User: An exposed tryptophan on a target strand meets this antibody's light chain. The target is the ASC-1 transcription coactivator from Zitchvirus, possibly one domain of it.

Target: MTNWKINLTDTEYATFARTEQQTLIRPRFDVQRGDGAAIYRDGTWMAGLEVIHVAQNVPGVEAGHLVITFRNRRLESTQRVADSYRERVGHLDRSNAALRGQITRLRNRLAATVTPS

Starting Fv: VH: EVQLVESGGGLVQPGGSLRLSCAASGFTFSDYWMNWVRQAPGKGLEWVGEIRTKAFSYTTHYAESVKGRFTISRDDSKNSLYLQMNSLKTEDTAVYYCARGKNSAKEVGRMSDDGMPWGQGTTVTVSS VL: DIVMTQTPLSLSVTPGQPASISCKSSQSSPNDALKPFLNWVLQKPGQSPQRLIYEASKRDSGVPDRFSGSGSGTDFTLKISRVEAEDVGVYYCMQNMNHITFGQGTKLEIK

Co-folded model of the target and the binder:
Amino acid sequence: MTNWKINLTDTEYATFARTEQQTLIRPRFDVQRGDGAAIYRDGTWMAGLEVIHVAQNVPGVEAGHLVITFRNRRLESTQRVADSYRERVGHLDRSNAALRGQITRLRNRLAATVTPS
Amino acid sequence: EVQLVESGGGLVQPGGSLRLSCAASGFTFSDYWMNWVRQAPGKGLEWVGEIRTKAFSYTTHYAESVKGRFTISRDDSKNSLYLQMNSLKTEDTAVYYCARGKNSAKEVGRMSDDGMPWGQGTTVTVSS
Amino acid sequence: DIVMTQTPLSLSVTPGQPASISCKSSQSSPNDALKPFLNWVLQKPGQSPQRLIYEASKRDSGVPDRFSGSGSGTDFTLKISRVEAEDVGVYYCMQNMNHITFGQGTKLEIK
Repeated sequence: MTNWKINLTDTEYATFARTEQQTLIRPRFDVQRGDGAAIYRDGTWMAGLEVIHVAQNVPGVEAGHLVITFRNRRLESTQRVADSYRERVGHLDRSNAALRGQITRLRNRLAATVTPS
Repeated sequence: EVQLVESGGGLVQPGGSLRLSCAASGFTFSDYWMNWVRQAPGKGLEWVGEIRTKAFSYTTHYAESVKGRFTISRDDSKNSLYLQMNSLKTEDTAVYYCARGKNSAKEVGRMSDDGMPWGQGTTVTVSS
Repeated sequence: DIVMTQTPLSLSVTPGQPASISCKSSQSSPNDALKPFLNWVLQKPGQSPQRLIYEASKRDSGVPDRFSGSGSGTDFTLKISRVEAEDVGVYYCMQNMNHITFGQGTKLEIK
């Protein structure tokens, strides 16, 4: 597995930020499925991607160029953050339910002390 | 053979100036960002700054400790990197290394090129 | 800036025994964001730094296979399976995602 530094133009980055899978056209290099890609824009690291498909000799694409498909880690990262938040909300809901149960039990004990059974 | 050779070090008084050079060979110098790194006596390595390629308008970035006093430049026709040091302080005493940075010709590069080679270093001593 | 913290800062090892050096980054980016940018550099006495490991686990050309790197996330390790006399020097972890930062260094000595 090889890791590549890939520089995006502003136009390419705009499309990249909006889709789950990103394709790029590049002059031939030794890229293979499973390689990693460090994506840079204007000299700054933006993302780490995985190469999931490499196509050669694609009709309508300039000779000597590859069409490379990446898994878009930005959308995956967003989903992981959402899942983490969902877990936190679930924990808080269960904790709140437990605390409300404790309050109810304490209120019942207090009522029992005030009213002889 | 990929090589970097620093020169221009020496003894200088506080407040003085000195210009370091780094000669590159064995690779396409103009495709790579370049770094200066220094090491004070008995201390660790400290990044000093970088200069980018023509594709990035030769922009430079500096460590806060040297900003405003040091200037990095390059001459791609001579395969040379320079460090102009002004208003030198005793804490600038160090061995100065040049090191190859990122391959940043426009499109694609191997990440393994970044961070090698390093030069042999040139010693700067700032003392009264 | 990404701060790299090494442990231990010095290490004294009997020849033939293993050694292990830890590097921890301040950046808690999700997943293995730093792993492709994690390097190990050795500076032998009186010499300039030389890279041993790049991309956290890949040995540079000519580096003996007794050196191995591993790690992910913020935690990275350099291991030497059997320390030899020629391994003495200071070991730095270094990251180069954007601009370079170094760990403090770990001085390796022979007992």

How do they meet?

Expert: That tryptophan is Trp45, touching light-chain (LC) Phe37 and Met97. The heavy chain (HC) runs its CDR-H3 along target Asn3 to Asn7, pairing backbones. Numbering is sequential along each chain, and residues without a chain label are the target's. All structures and outcomes here are computed rather than measured.

User: What does HC R52H+K106N with LC F37L+K58S do?

Expert: It is predicted to be harmful. In CDR-L1, leucine loses the ring's contacts with Ala38, Tyr40 and Trp45, a plausible cause. However, LC Ser58 also drops a hydrogen bond to Met1, and HC His52 loses a glancing contact with Asp42 and Gly43. HC Asn106 keeps its backbone bond to Asn7.

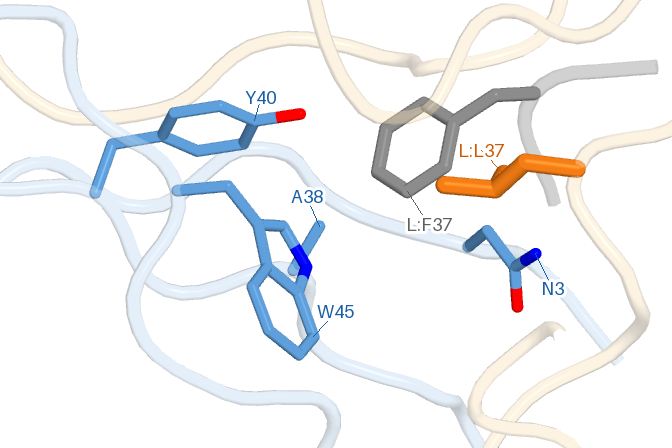
LC F37L near Ala38, Tyr40 and Trp45, with the old side chain gray, the new orange and target residues blue. Here and below, any dashes link polar atoms that lie close in one sampled model; the text goes by what most predictions agree on, which may be fewer bonds.

User: And LC P36M, in CDR-L1?

Expert: This swap is predicted to be harmful. Proline only grazes Asn3, while methionine lies against Asn3 and Ala38, so the contacts do not explain the result.

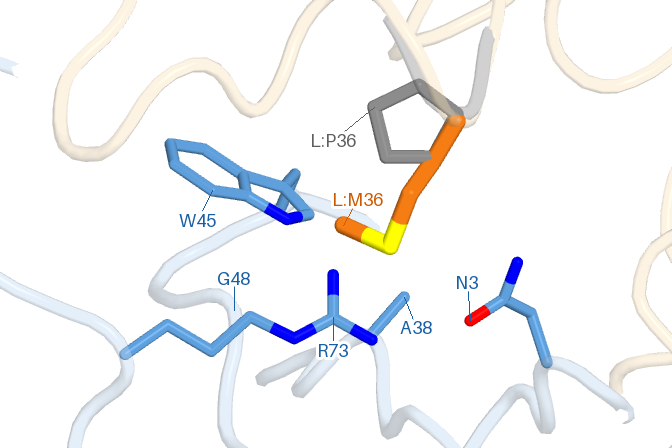
LC P36M near Asn3 and Ala38, with the old binder laid onto the new pose.

User: LC K58N, in CDR-L2?

Expert: It is predicted to be harmless, ranking about level. The hydrogen bond to Met1's backbone disappears, suggesting it is dispensable. The start remains the running best.

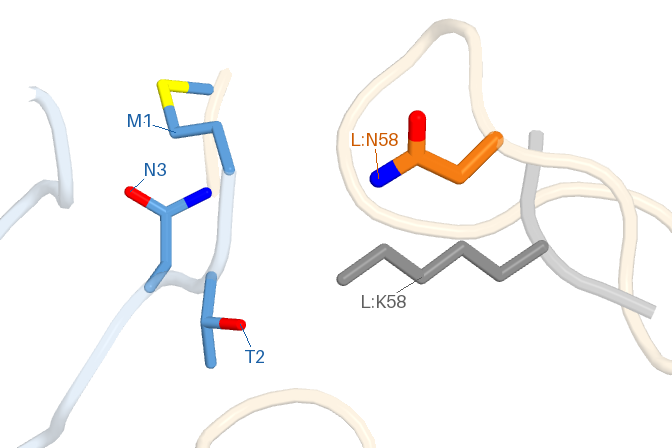
LC K58N beside Met1, Thr2 and Asn3.

User: What about LC M97N, in CDR-L3?

Expert: The prediction is strongly harmful, with no reliable placement on the target. Methionine rests against Trp45 while its backbone bonds to Tyr40. Short, polar asparagine probably covers the tryptophan poorly.

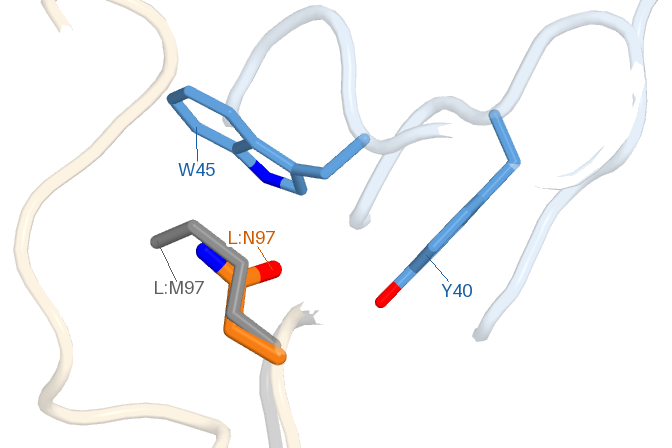
LC M97N laid onto the earlier pose, near Tyr40 and Trp45.

User: HC K106D+M111E with LC N31D+M97L?

Expert: Together they are predicted to be very harmful, leaving the pose uncertain. HC Met111 normally contacts Asn3, Trp4, Lys5 and Ala38, where burying a charge could be costly. The other swaps alter residues touching Asn7, Trp45 and, faintly, Arg80, so blame cannot be assigned.

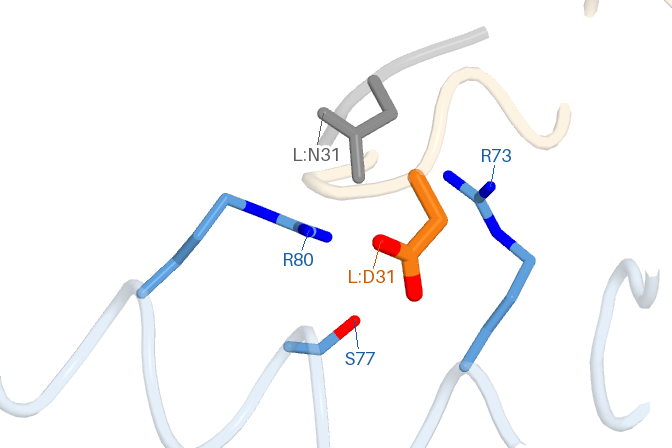
LC N31D laid onto the earlier pose, near Arg73, Ser77 and Arg80.

User: HC A55K, in CDR-H2?

Expert: This is predicted to be helpful, and the design becomes the running best. Neither residue steadily touches the target. Elsewhere, HC Asp114 gains a salt bridge to Lys5 as HC Lys102 and HC Ser104 release it, so any effect seems indirect.

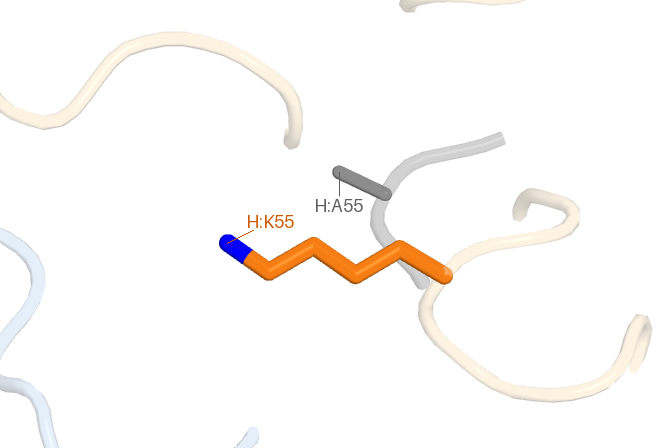
HC A55K, with no target residue close enough to draw.

User: On that background, HC K106N+E107R with LC F37W+E55R?

Expert: The set is predicted to be severely harmful, and no dependable complex emerges. In the running best, HC Glu107 forms a salt bridge with Arg26, which arginine would likely repel. The larger LC residues might also disturb the packing on Trp45 and the hydrogen bond to Asn3.

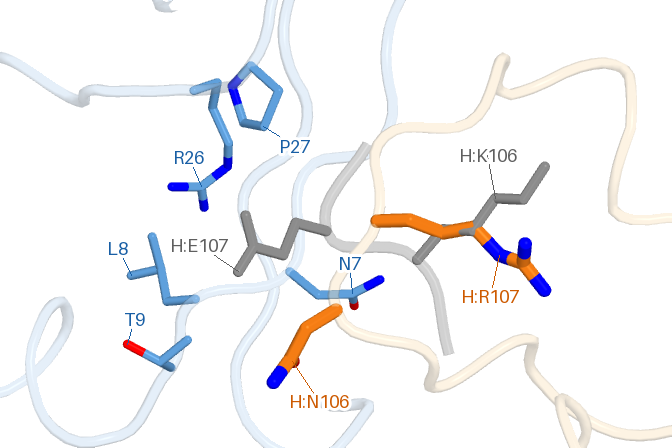
HC K106N+E107R near Asn7, Arg26 and Pro27.

User: HC N103E+V108R+D114E with LC F37M?

Expert: These are predicted to be very harmful, with no trustworthy pose. HC Val108 sits against Trp4, Arg26 and Phe29, a largely greasy patch with a positive charge that probably disfavors arginine. The other swaps change two partners of Lys5 and remove the LC ring, so no cause is isolated.

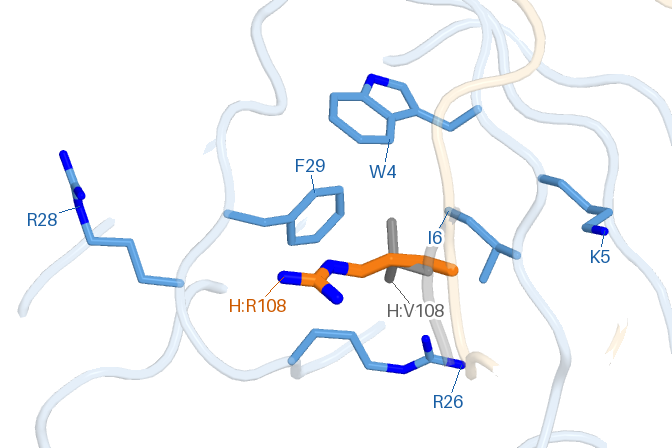
HC V108R near Trp4, Arg26 and Phe29.

User: HC W33N+V108D+D114Q with LC N98F?

Expert: A strongly harmful result is predicted, and the placement is unresolved. Aspartate may suit the aromatic patch poorly despite nearby Arg26. The design also gives up the CDR-H1 tryptophan on Gly43, the charge paired with Lys5 and the LC asparagine bonded to Trp45's backbone.

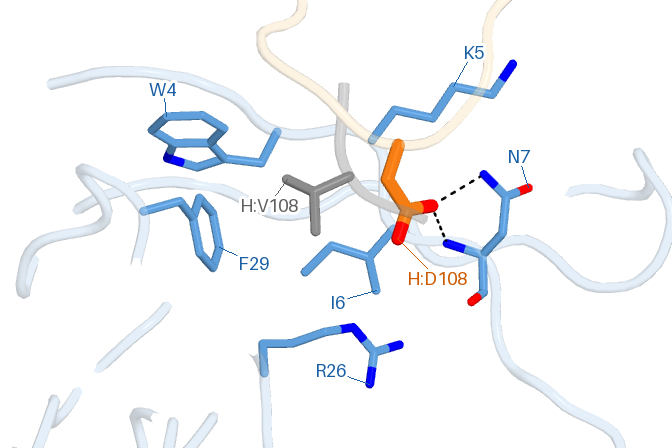
HC V108D near Trp4, Arg26 and Phe29.

User: HC K106L alone, in CDR-H3?

Expert: It is predicted to be harmful. The backbone bond to Asn7 survives, but HC Asp114 loses its salt bridge to Lys5. Leucine may shift the loop, though its own contacts offer no explanation.

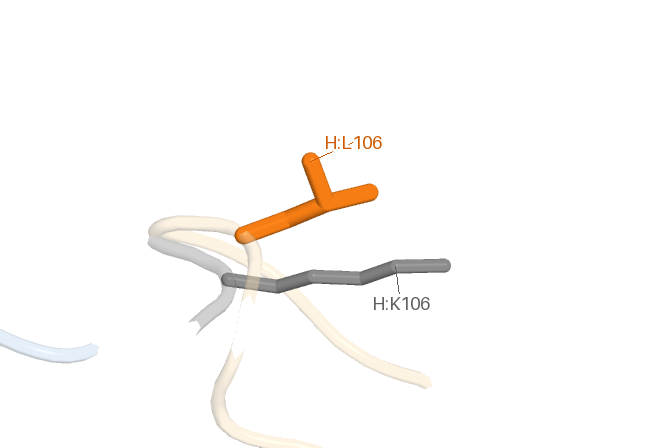
HC K106L, with no target residue close enough to draw.

User: HC F56D with LC E55N?

Expert: The pair is predicted to be highly harmful, yielding no convincing pose. HC Phe56 in CDR-H2 covers Asp42 and Gly43, so aspartate would plausibly face a like charge. LC Glu55's hydrogen bond to Asn3 may suffer too.

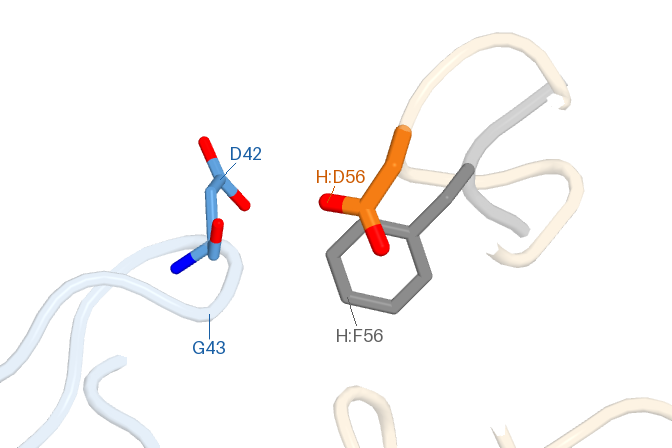
HC F56D beside Asp42 and Gly43.

User: HC K102I+S104L+G109N with LC P36M?

Expert: This combination is predicted to be helpful and gives the new running best. HC Ile102 and HC Leu104 both press on Lys5 and Tyr40, where lysine touched only Tyr40 and serine had no steady partner. Aliphatic side chains plausibly suit that ring and the stem of Lys5. HC Asn109 keeps glycine's backbone pairing with Lys5 and adds a hydrogen bond and packing.

LC Met36 reaches beyond Asn3 to Gly36, Ala37, Ala38 and Gly48. That swap was unfavorable alone, so either its context matters or the others outweigh it.

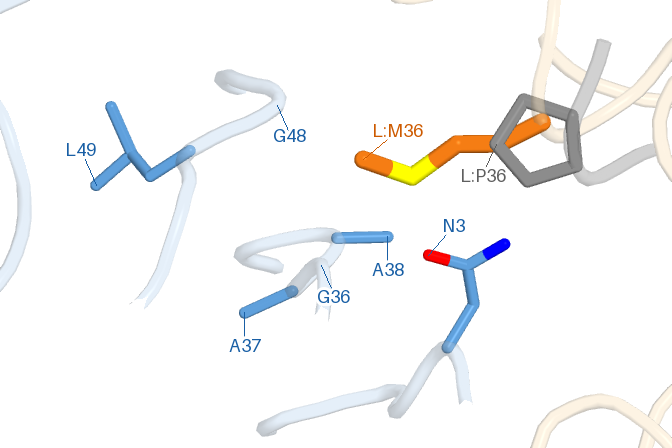
LC P36M near Asn3, Gly36, Ala37, Ala38 and Gly48.

User: From there, HC W33Y+L104S?

Expert: It is predicted to be very harmful. Tyrosine still touches Gly43, but serine gives up leucine's contacts with Lys5 and Tyr40, and neighboring hydrogen bonds to Lys5 vanish. Losing leucine is the likelier cause, although it is not isolated.

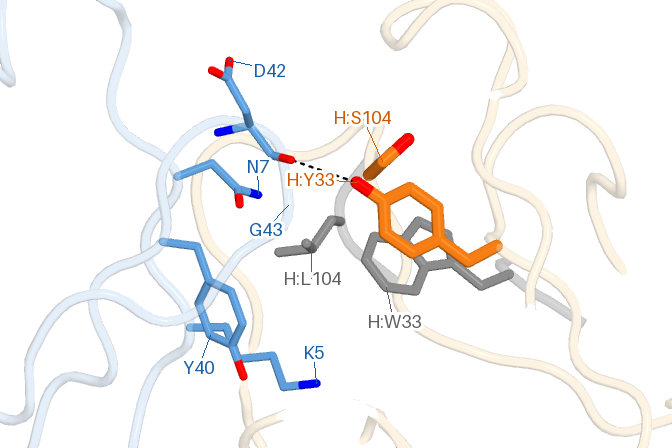
HC W33Y+L104S near Lys5, Tyr40 and Gly43.

User: And HC W33Y+V108I?

Expert: These swaps are predicted to be helpful and join the running best. HC Tyr33 keeps the packing on Gly43 and adds a hydrogen bond to its backbone. HC Ile108 meets Trp4, Arg26 and Phe29 as valine did, perhaps filling the patch better. Neither earns sole credit, but tyrosine's presence here strengthens the case against HC L104S.

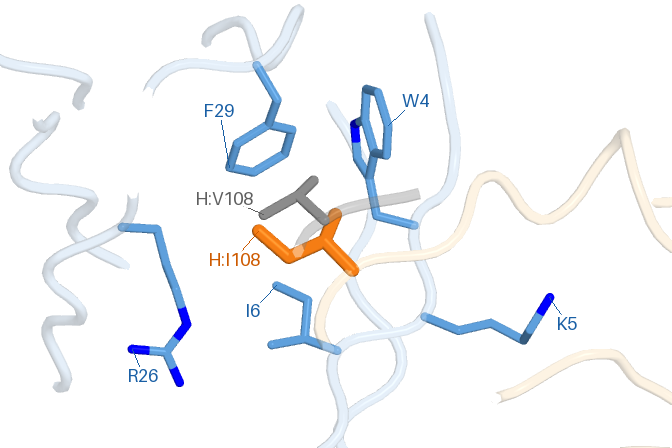
HC V108I against Trp4, Arg26 and Phe29.

User: Which design is best overall?

Expert: That one, predicted to be far better than the start. It carries HC W33Y+A55K+K102I+S104L+V108I+G109N and LC P36M.

Its sequence: VH: EVQLVESGGGLVQPGGSLRLSCAASGFTFSDYYMNWVRQAPGKGLEWVGEIRTKKFSYTTHYAESVKGRFTISRDDSKNSLYLQMNSLKTEDTAVYYCARGINLAKEINRMSDDGMPWGQGTTVTVSS VL: DIVMTQTPLSLSVTPGQPASISCKSSQSSPNDALKMFLNWVLQKPGQSPQRLIYEASKRDSGVPDRFSGSGSGTDFTLKISRVEAEDVGVYYCMQNMNHITFGQGTKLEIK

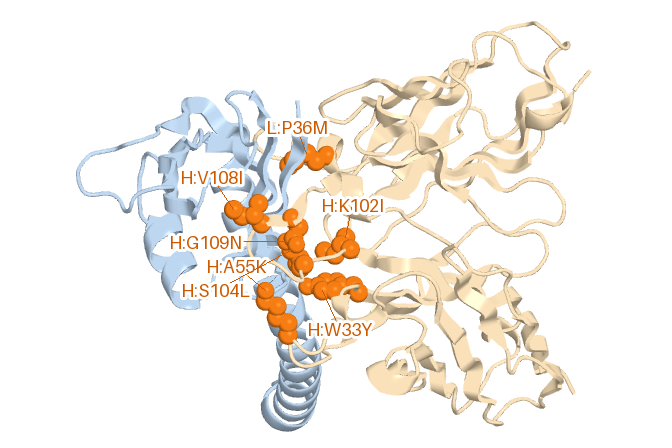
The final complex, with the target pale blue, the binder pale orange and side chains that differ from the start as orange spheres.

User: What does this target want from a binder?

Expert: The predictions favor a CDR-H3 whose backbone pairs with Asn3, Lys5 and Asn7 through HC 111, 109 and 107. Around it they favor nonpolar side chains: isoleucine and leucine at HC 102 and 104 over Tyr40, a branched one at HC 108 against Trp4 and Phe29, and methionine at HC 111. HC Glu107, HC Arg110 and HC Asp114 complement the charges of Arg26, Asp30 and Lys5. Aromatics at HC 33 and 56 cover the Gly43 loop, while LC Phe37 and LC Met97 cover Trp45.

They disfavor asparagine at LC 97 and leucine at HC 106. Less certainly, since those swaps come in groups, they disfavor charges at HC 56, 108 and 111, a reversed charge at HC 107, and shrinking HC Leu104 to serine.